# Designing a minibinder against a bacterial thioesterase

How does a helical protein grip a surface that is partly greasy, partly acidic and largely made of loops? This site on a Pseudomonadota thioesterase sets leucine, isoleucine and proline among carboxylates and exposed backbone. A binder has to cover the nonpolar patches without stranding the polar groups beside them.

Target sequence: MAAEVFIQRFLVAPGDIDELGHVNNIVYLRYAQEMAIAHWRSRALPEMVDAYVWVVTRHEVDYRAQLELGDEVEVRTWVDEAPRGPSWIRFVEVYKAGADKPSAQIKSNWVLLDAQTRRMKRVPPEMAARFMIDQNAG

Starting minibinder: SVEEEIVSKLREKGASEKFLKYVRKKLNKILKYYKRHSKSPEEAEEKLREEYEWLYNLFYRIYKALEAREAAQ

The two are predicted to dock like this:
Amino acid sequence: MAAEVFIQRFLVAPGDIDELGHVNNIVYLRYAQEMAIAHWRSRALPEMVDAYVWVVTRHEVDYRAQLELGDEVEVRTWVDEAPRGPSWIRFVEVYKAGADKPSAQIKSNWVLLDAQTRRMKRVPPEMAARFMIDQNAG
Amino acid sequence: SVEEEIVSKLREKGASEKFLKYVRKKLNKILKYYKRHSKSPEEAEEKLREEYEWLYNLFYRIYKALEAREAAQ
Repeated sequence: MAAEVFIQRFLVAPGDIDELGHVNNIVYLRYAQEMAIAHWRSRALPEMVDAYVWVVTRHEVDYRAQLELGDEVEVRTWVDEAPRGPSWIRFVEVYKAGADKPSAQIKSNWVLLDAQTRRMKRVPPEMAARFMIDQNAG
Repeated sequence: SVEEEIVSKLREKGASEKFLKYVRKKLNKILKYYKRHSKSPEEAEEKLREEYEWLYNLFYRIYKALEAREAAQ
């Protein structure tokens, strides 16, 4: 079993650019959070989306290169091999389209909560499995 | 065109031809993206026009920031 890599592509928005002509550093965190939410909604069952919420407790960001107005980006995200109790590590890489190396690398810790009580919940194995690809049955 | 309108306004504000070349390059990259994601060139230009105020104000702020750095040298 390997983690599914979820990918989105888009143009850098003018609103994300600072007066130096580069993507503002905090925008990369917004990309990471939007990717996490999109990936969750793409794989979670409707009842899981209703029953649970994810909150981030930590972001670690390595800024490798700048992104500029007019750049197309490819953002890739996947989860760590296994959750640990209610916690699950997520990786996000932001690429300028066509680049061999990411412009930014983000590692985030997410915690699963019951949507109504807001208490921490262990990540169910059946939920975790939905974010993996079965390369074969064996 | 949105490109010519933005370039004209920035030139009137004193932006150098070097800066205007940068502006044209960026607008052309954006328009190229819209052309790939639109059913016609007219639709792509309209998408760019919807962002006119954001783009002009952004380029103006970049221009003024560059101007301020040069004045402080």

The structures and binding effects described here may be plausible, but all are computed and none is measured.

The binder's second helix initially lies along target L11 and the stretch from E68 to E72. Its third helix faces target L69 and the region from P14 to G21. Each variant carries one or more swaps in the binder and is compared with the incumbent, the best design so far.

## 1. L66A

What happens when L66, a third-helix residue with no lasting hold on the target, shrinks to alanine?

Computed binding goes up, and the variant becomes the incumbent. A66 also stays clear of the target, so contacts do not explain the gain.

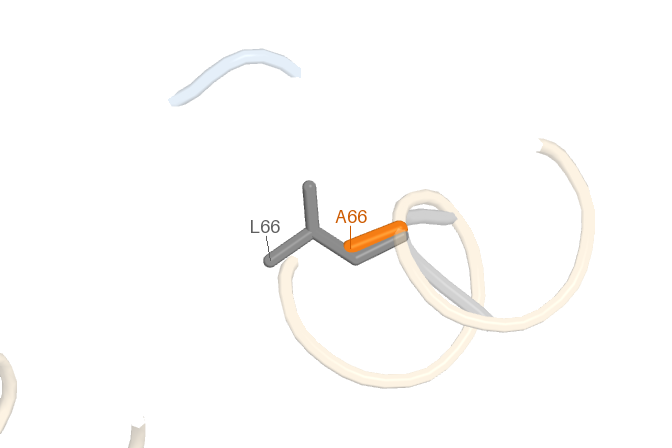
L66A, with no target residue near enough to draw; in close-ups the old side chain is gray, the new one orange and target residues blue. In every panel, a dashed line is a polar contact in that particular model; some don't hold up in repeat predictions, and the text doesn't count them.

## 2. R36W

Binder R36, in the second helix, forms a salt bridge with target E72. How does tryptophan fare here?

The swap is predicted to be very harmful, and the variant cannot be placed reliably on the target. Tryptophan has no positive charge to offer the carboxylate, which is a likely cause. R36 stays.

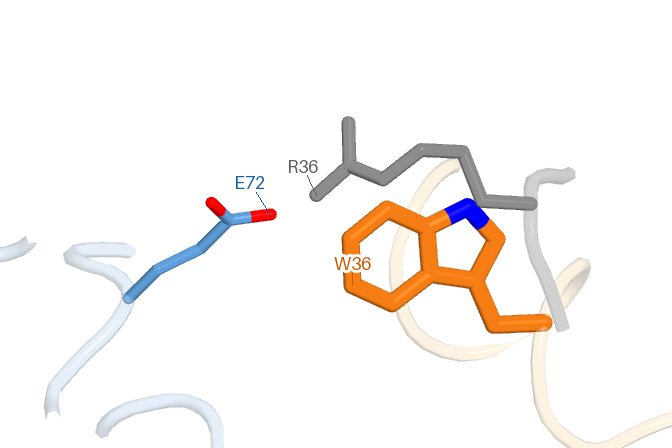
R36W beside target E72.

## 3. L58A

L58, in the third helix, rests against target P14, I17 and L69. What does alanine do in its place?

The swap is computed to be favorable and is carried forward. A58 only grazes P14, but the interface shifts around it. Binder R61 gains a hydrogen bond to the target I17 backbone, binder I30 reaches target G70, and binder W54 meets P14. Meanwhile, binder K26 and E51 lose their packing against L69 and P14, respectively. The smaller side chain may let the helices settle more comfortably.

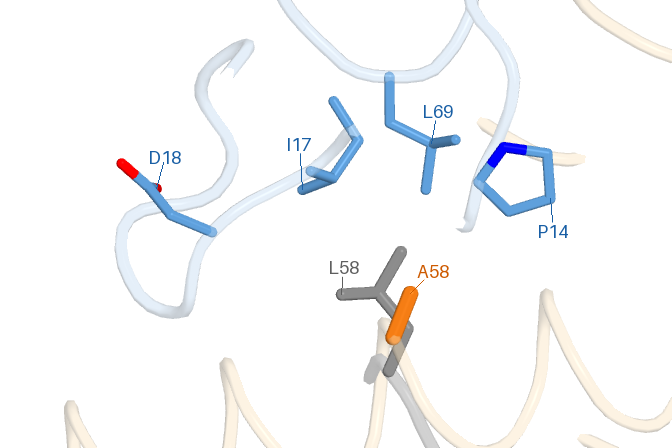
L58A with target P14, I17, D18 and L69.

## 4. K26Q

K26, in the second helix, makes a salt bridge with target E68 and a hydrogen bond to the target L69 backbone. What if it becomes neutral glutamine?

Computed binding goes down, so lysine remains. Q26 keeps the backbone bond and hydrogen-bonds to E68, while binder L55 gains contact with L69. A neutral hydrogen bond seems a poor substitute for the charge pair.

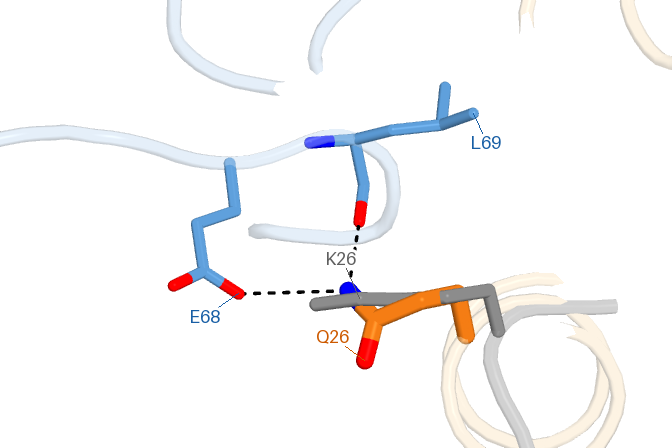
K26Q with target E68 and L69.

## 5. I62L

I62, in the third helix, lies against target E19 and G21. How does its isomer leucine compare?

The swap is computed to be unfavorable and is dropped. L62 keeps those neighbors and adds target I17 and L20, but binder Y34 loses its contact with target L11. Leucine's different branching may nudge the binder out of position. Touching more residues need not mean a better fit.

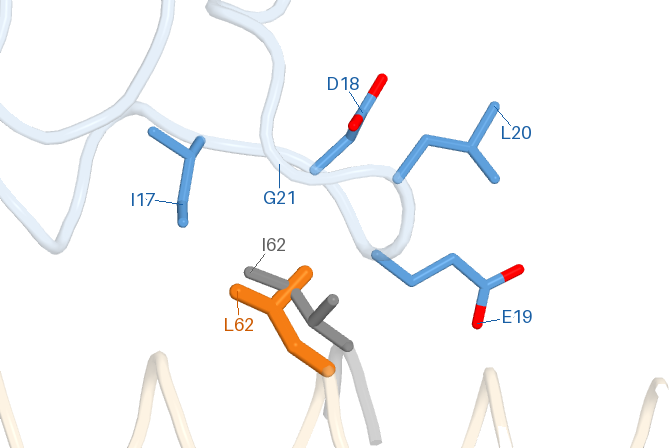
I62L with target I17, D18, E19, L20 and G21.

## 6. R36I

What follows when isoleucine replaces binder R36, the salt-bridge partner of target E72?

Computed binding goes down sharply, and the incumbent stands. I36 makes no stable contact with the target. Two very different uncharged side chains have now fared badly here, which points to a need for arginine's charge and reach.

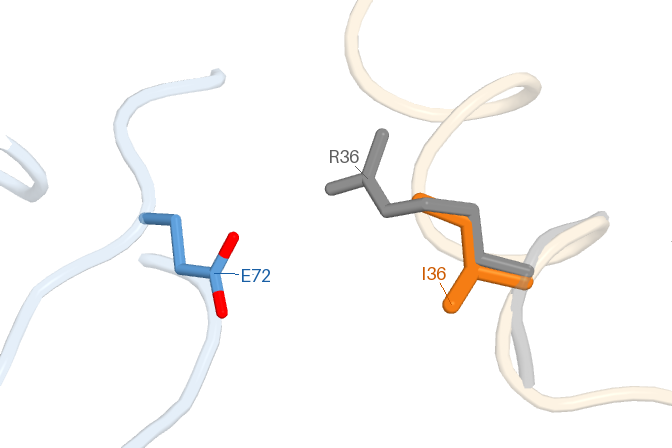
R36I beside target E72.

## 7. Y33Q

The ring of Y33, in the second helix, covers target L11 and E72. What is the effect of glutamine?

It is predicted to be very harmful, leaving no trustworthy model of the complex. A narrow, polar side chain probably cannot cover the leucine and the glutamate's carbon chain as a flat ring does. Y33 is retained.

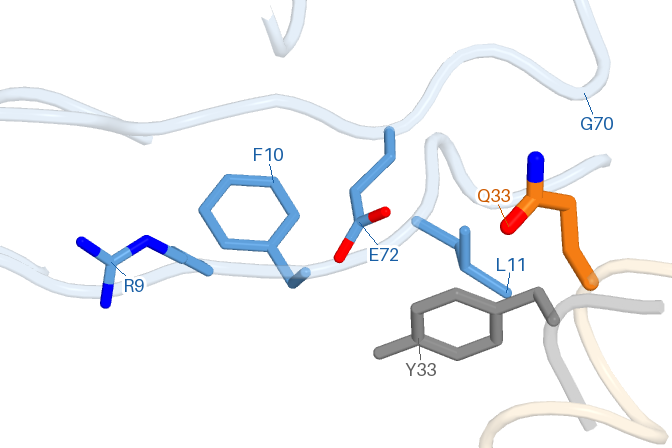
Y33Q with target R9, F10, L11, G70 and E72.

## 8. I30L

I30, in the second helix, nestles against target L11, L69 and G70. How does leucine do at this spot?

The swap is computed to be strongly unfavorable and is discarded. L30 touches the same residues, and binder L55 gains contact with L69, so the contacts leave the drop unexplained. The patch may need isoleucine's particular shape, branched close to the backbone.

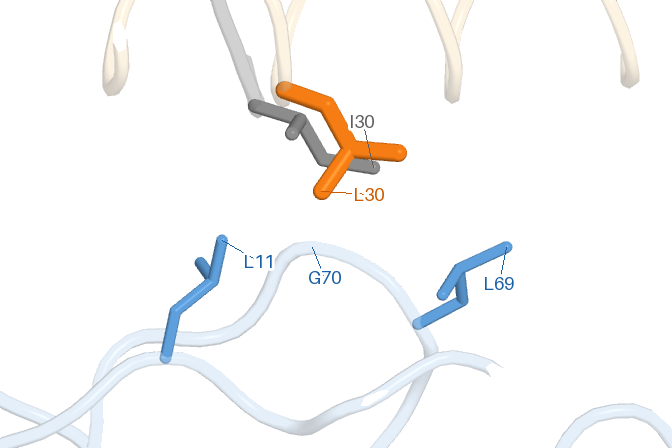
I30L with target L11, L69 and G70.

## 9. S8A+F59L

Binder S8 sits in the first helix without engaging the target, while F59, in the third, leans on target L69. What do alanine and leucine bring together?

Computed binding goes up, and both swaps join the incumbent. A8 remains out of contact, L59 still meets L69, and binder K26 regains its packing against L69. Leucine may leave more room there, and alanine may steady its helix, but their contributions cannot be separated.

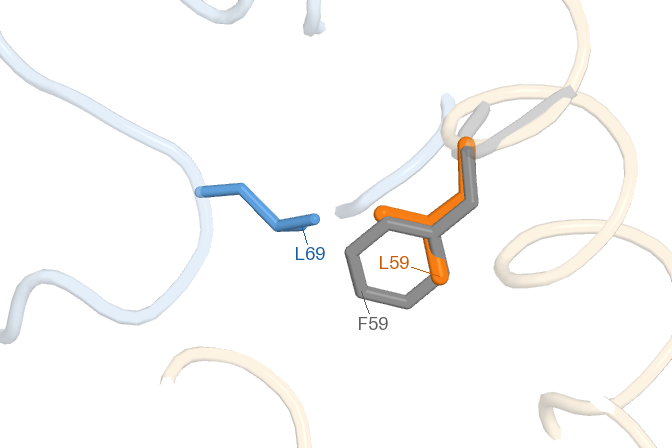
F59L beside target L69.

## 10. Y34K+A65G

Y34, in the second helix, touches target L11, and A65, in the third, touches target E19. What happens with lysine and glycine, respectively?

The pair is predicted to be harmful and is set aside. K34 has no persistent target contact, and G65 merely brushes E19. Either loss could matter, as could glycine's tendency to loosen a helix.

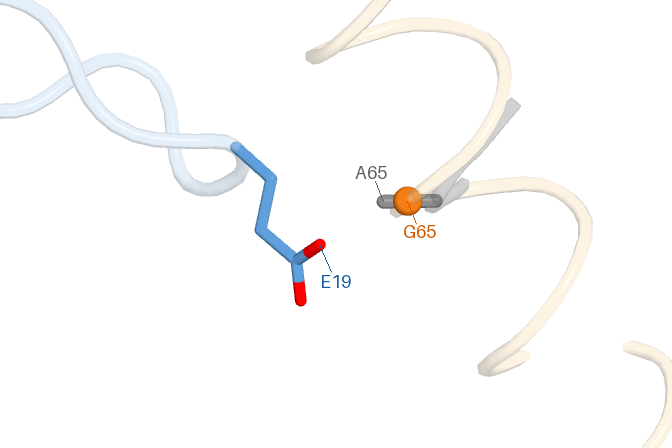
A65G beside target E19.

## 11. K29S

K29, in the second helix, lies against target G70 and forms a salt bridge with target D71, while sitting near the positive target K96. What changes with serine?

The swap is predicted to be harmless but offers no gain, so K29 stays. S29 keeps only a faint contact with G70. Losing the attraction to D71 may be offset by losing the repulsion from K96.

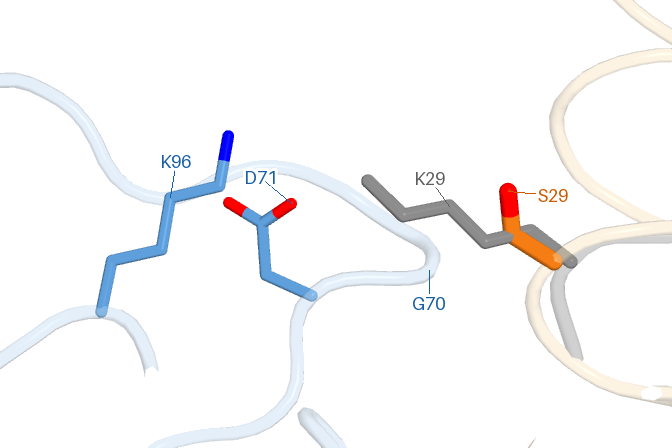
K29S with target G70, D71 and K96.

## 12. R61K

R61, in the third helix, donates a hydrogen bond to the target I17 backbone. How does lysine compare?

Computed binding is essentially unchanged, and the incumbent keeps arginine. K61 preserves the bond and also rests against target D18 and E19. Either long, positive donor appears to suit this acidic loop.

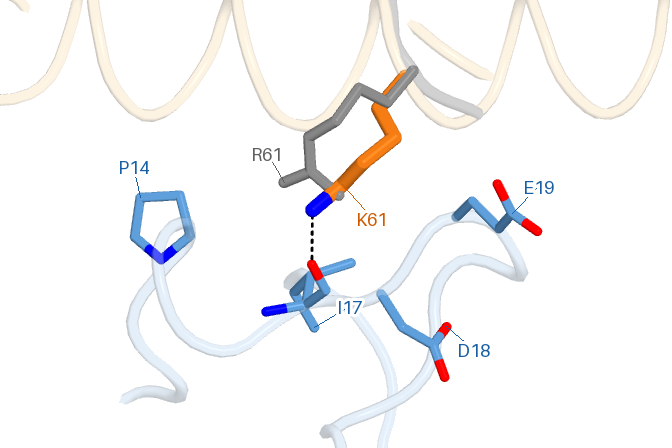
R61K with target P14, I17, D18 and E19.

## 13. K26N

Binder K26 now pairs with target E68 and both hydrogen-bonds to and lies against target L69. What does asparagine do here?

Computed binding goes down steeply, with no dependable placement on the target, and lysine is kept. Asparagine is neutral like glutamine but shorter, so it may miss even the hydrogen bonds that glutamine could make.

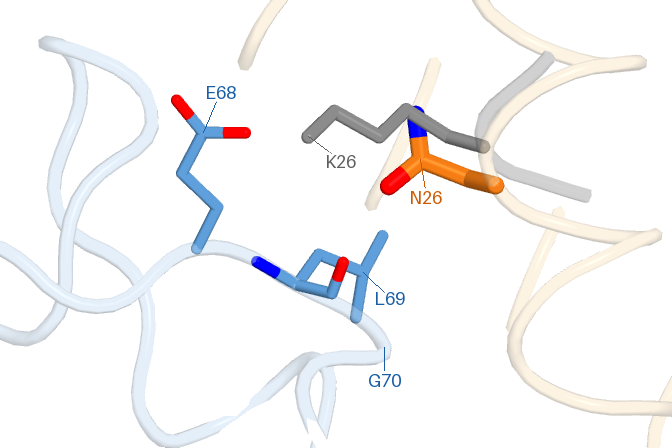
K26N with target E68, L69 and G70.

## 14. W54E

W54, in the third helix, spreads over target P14 and G15. What comes of trading it for glutamate?

The swap is predicted to be helpful, giving a new incumbent. E54 touches P14 but not G15, and binder E51 recovers its contact with P14. Glutamate's carbon chain may cover the proline well enough, while shedding the bulky ring may ease the fit of the helix.

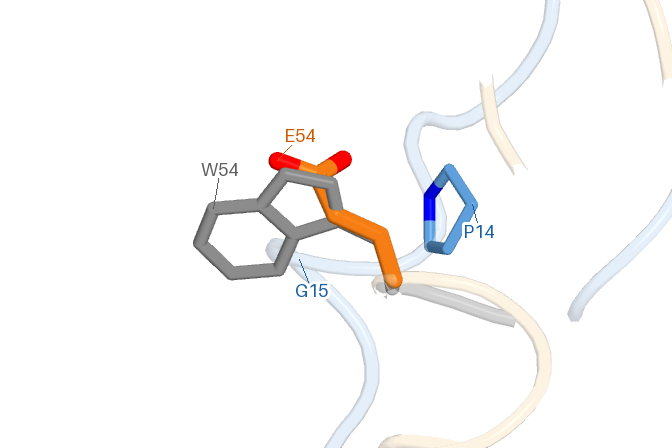
W54E with target P14 and G15.

## 15. H37N+R61K

Binder H37, in the second helix, has no regular target partner, while R61 hydrogen-bonds to the target I17 backbone. What do asparagine and lysine do in combination?

The pair is predicted to be harmless, with no advantage, and neither swap is adopted. N37 stays out of contact, and K61 again keeps the bond and touches target D18 and E19. Since R61K alone changed little earlier, H37N probably matters little too.

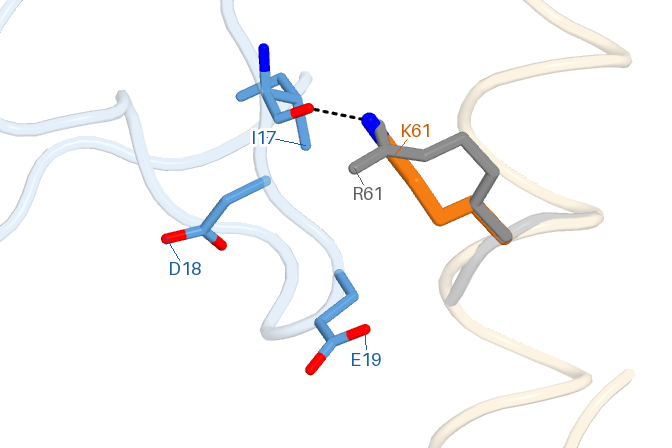
R61K with target I17, D18 and E19.

## 16. K29R+I62N

Binder K29 sits by target G70, D71 and K96, and binder I62 covers target E19 and G21. How does the variant fare with arginine and asparagine, respectively?

It is computed to be highly unfavorable, and its position on the target is uncertain. Both swaps are dropped. I62N is the likelier cause, since it puts a polar amide where even leucine was unfavorable and position 29 tolerated serine. Still, neither swap is tested alone.

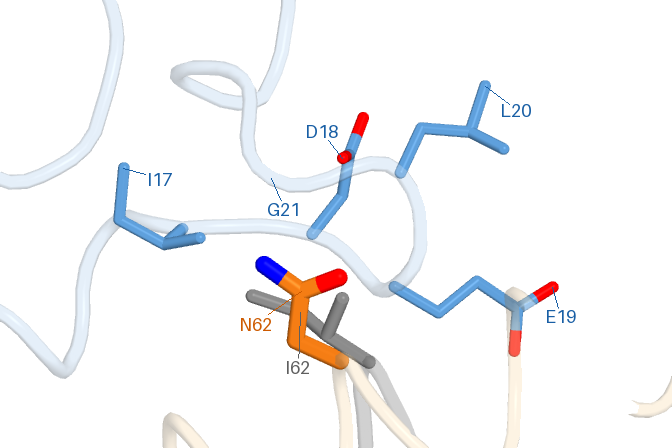
I62N, overlaid on the incumbent's pose, with target I17, D18, E19, L20 and G21.

## 17. E51L

E51, in the third helix, touches target P14. What is the effect of a nonpolar leucine next to that proline?

Computed binding holds about level, so E51 remains. L51 makes no sustained target contact, which suggests that this position adds little to the interface.

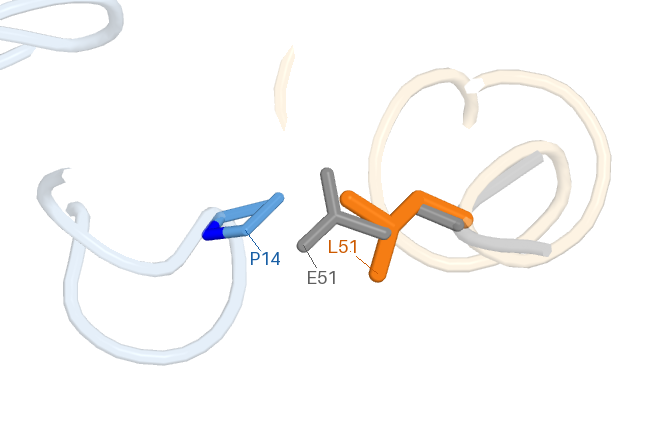
E51L beside target P14.

## 18. K26Y+A65Q

Binder K26 engages target E68 and L69, and binder A65 lies against target E19. What happens with tyrosine and glutamine, respectively?

The pair is predicted to be very harmful, and the incumbent stands. Y26 still touches L69 but loses both the salt bridge and the backbone hydrogen bond, while Q65 stays against E19. Those losses fit the earlier results at position 26, though A65Q may contribute.

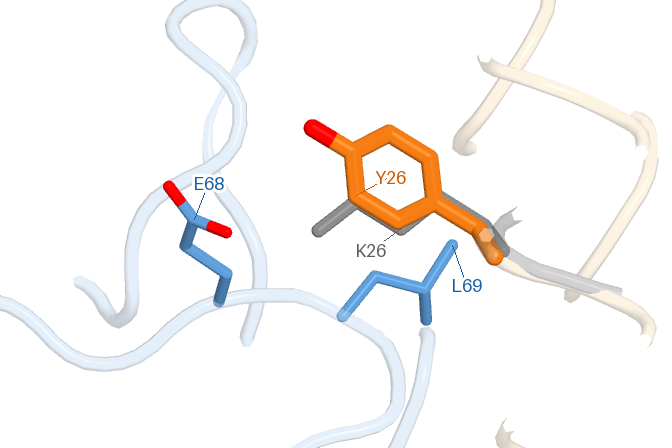
K26Y with target E68 and L69.

## The resulting design

The best design is variant 14, which carries S8A+W54E+L58A+F59L+L66A. Its computed binding is far above that of the starting design, and its interface is modelled with confidence.

Final sequence: SVEEEIVAKLREKGASEKFLKYVRKKLNKILKYYKRHSKSPEEAEEKLREEYEELYNALYRIYKAAEAREAAQ

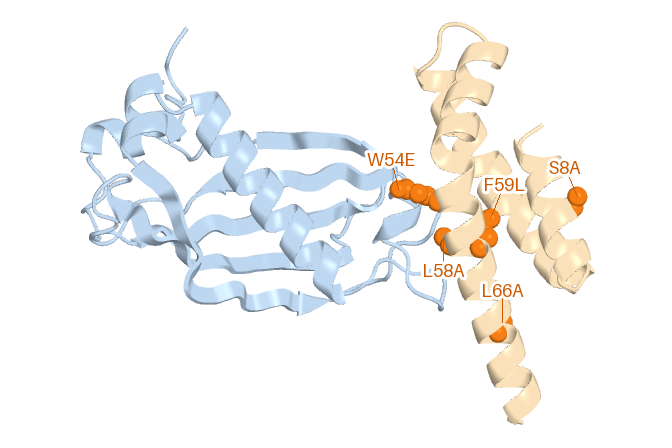
The final complex, with the target pale blue, the binder pale orange and side chains that differ from the start as orange spheres.

## What this target wants from a binder

The predictions favor a second helix with long, positive side chains flanking a nonpolar center. Binder K26 pairs with target E68 and the L69 backbone, and binder R36 pairs with target E72. Between them, binder I30 fits against target L11, L69 and G70, and the Y33 ring covers target L11 and E72. Binder Y34 also meets L11, though its value is not isolated.

On the third helix, the predictions favor less bulk facing target P14: alanine at binder position 58 and glutamate at 54. Alanine is also preferred at 66, outside the interface, and leucine at 59 against target L69 is favored together with S8A. Along the target loop from I17 to G21, binder position 61 accepts arginine or lysine as a hydrogen-bond donor, and 62 does best with isoleucine. Binder positions 29 and 51, and probably 37, leave some freedom.

The predictions argue against removing the charge at binder position 26 or 36, trading the ring at 33 for glutamine, or treating leucine as interchangeable with isoleucine at 30 or 62.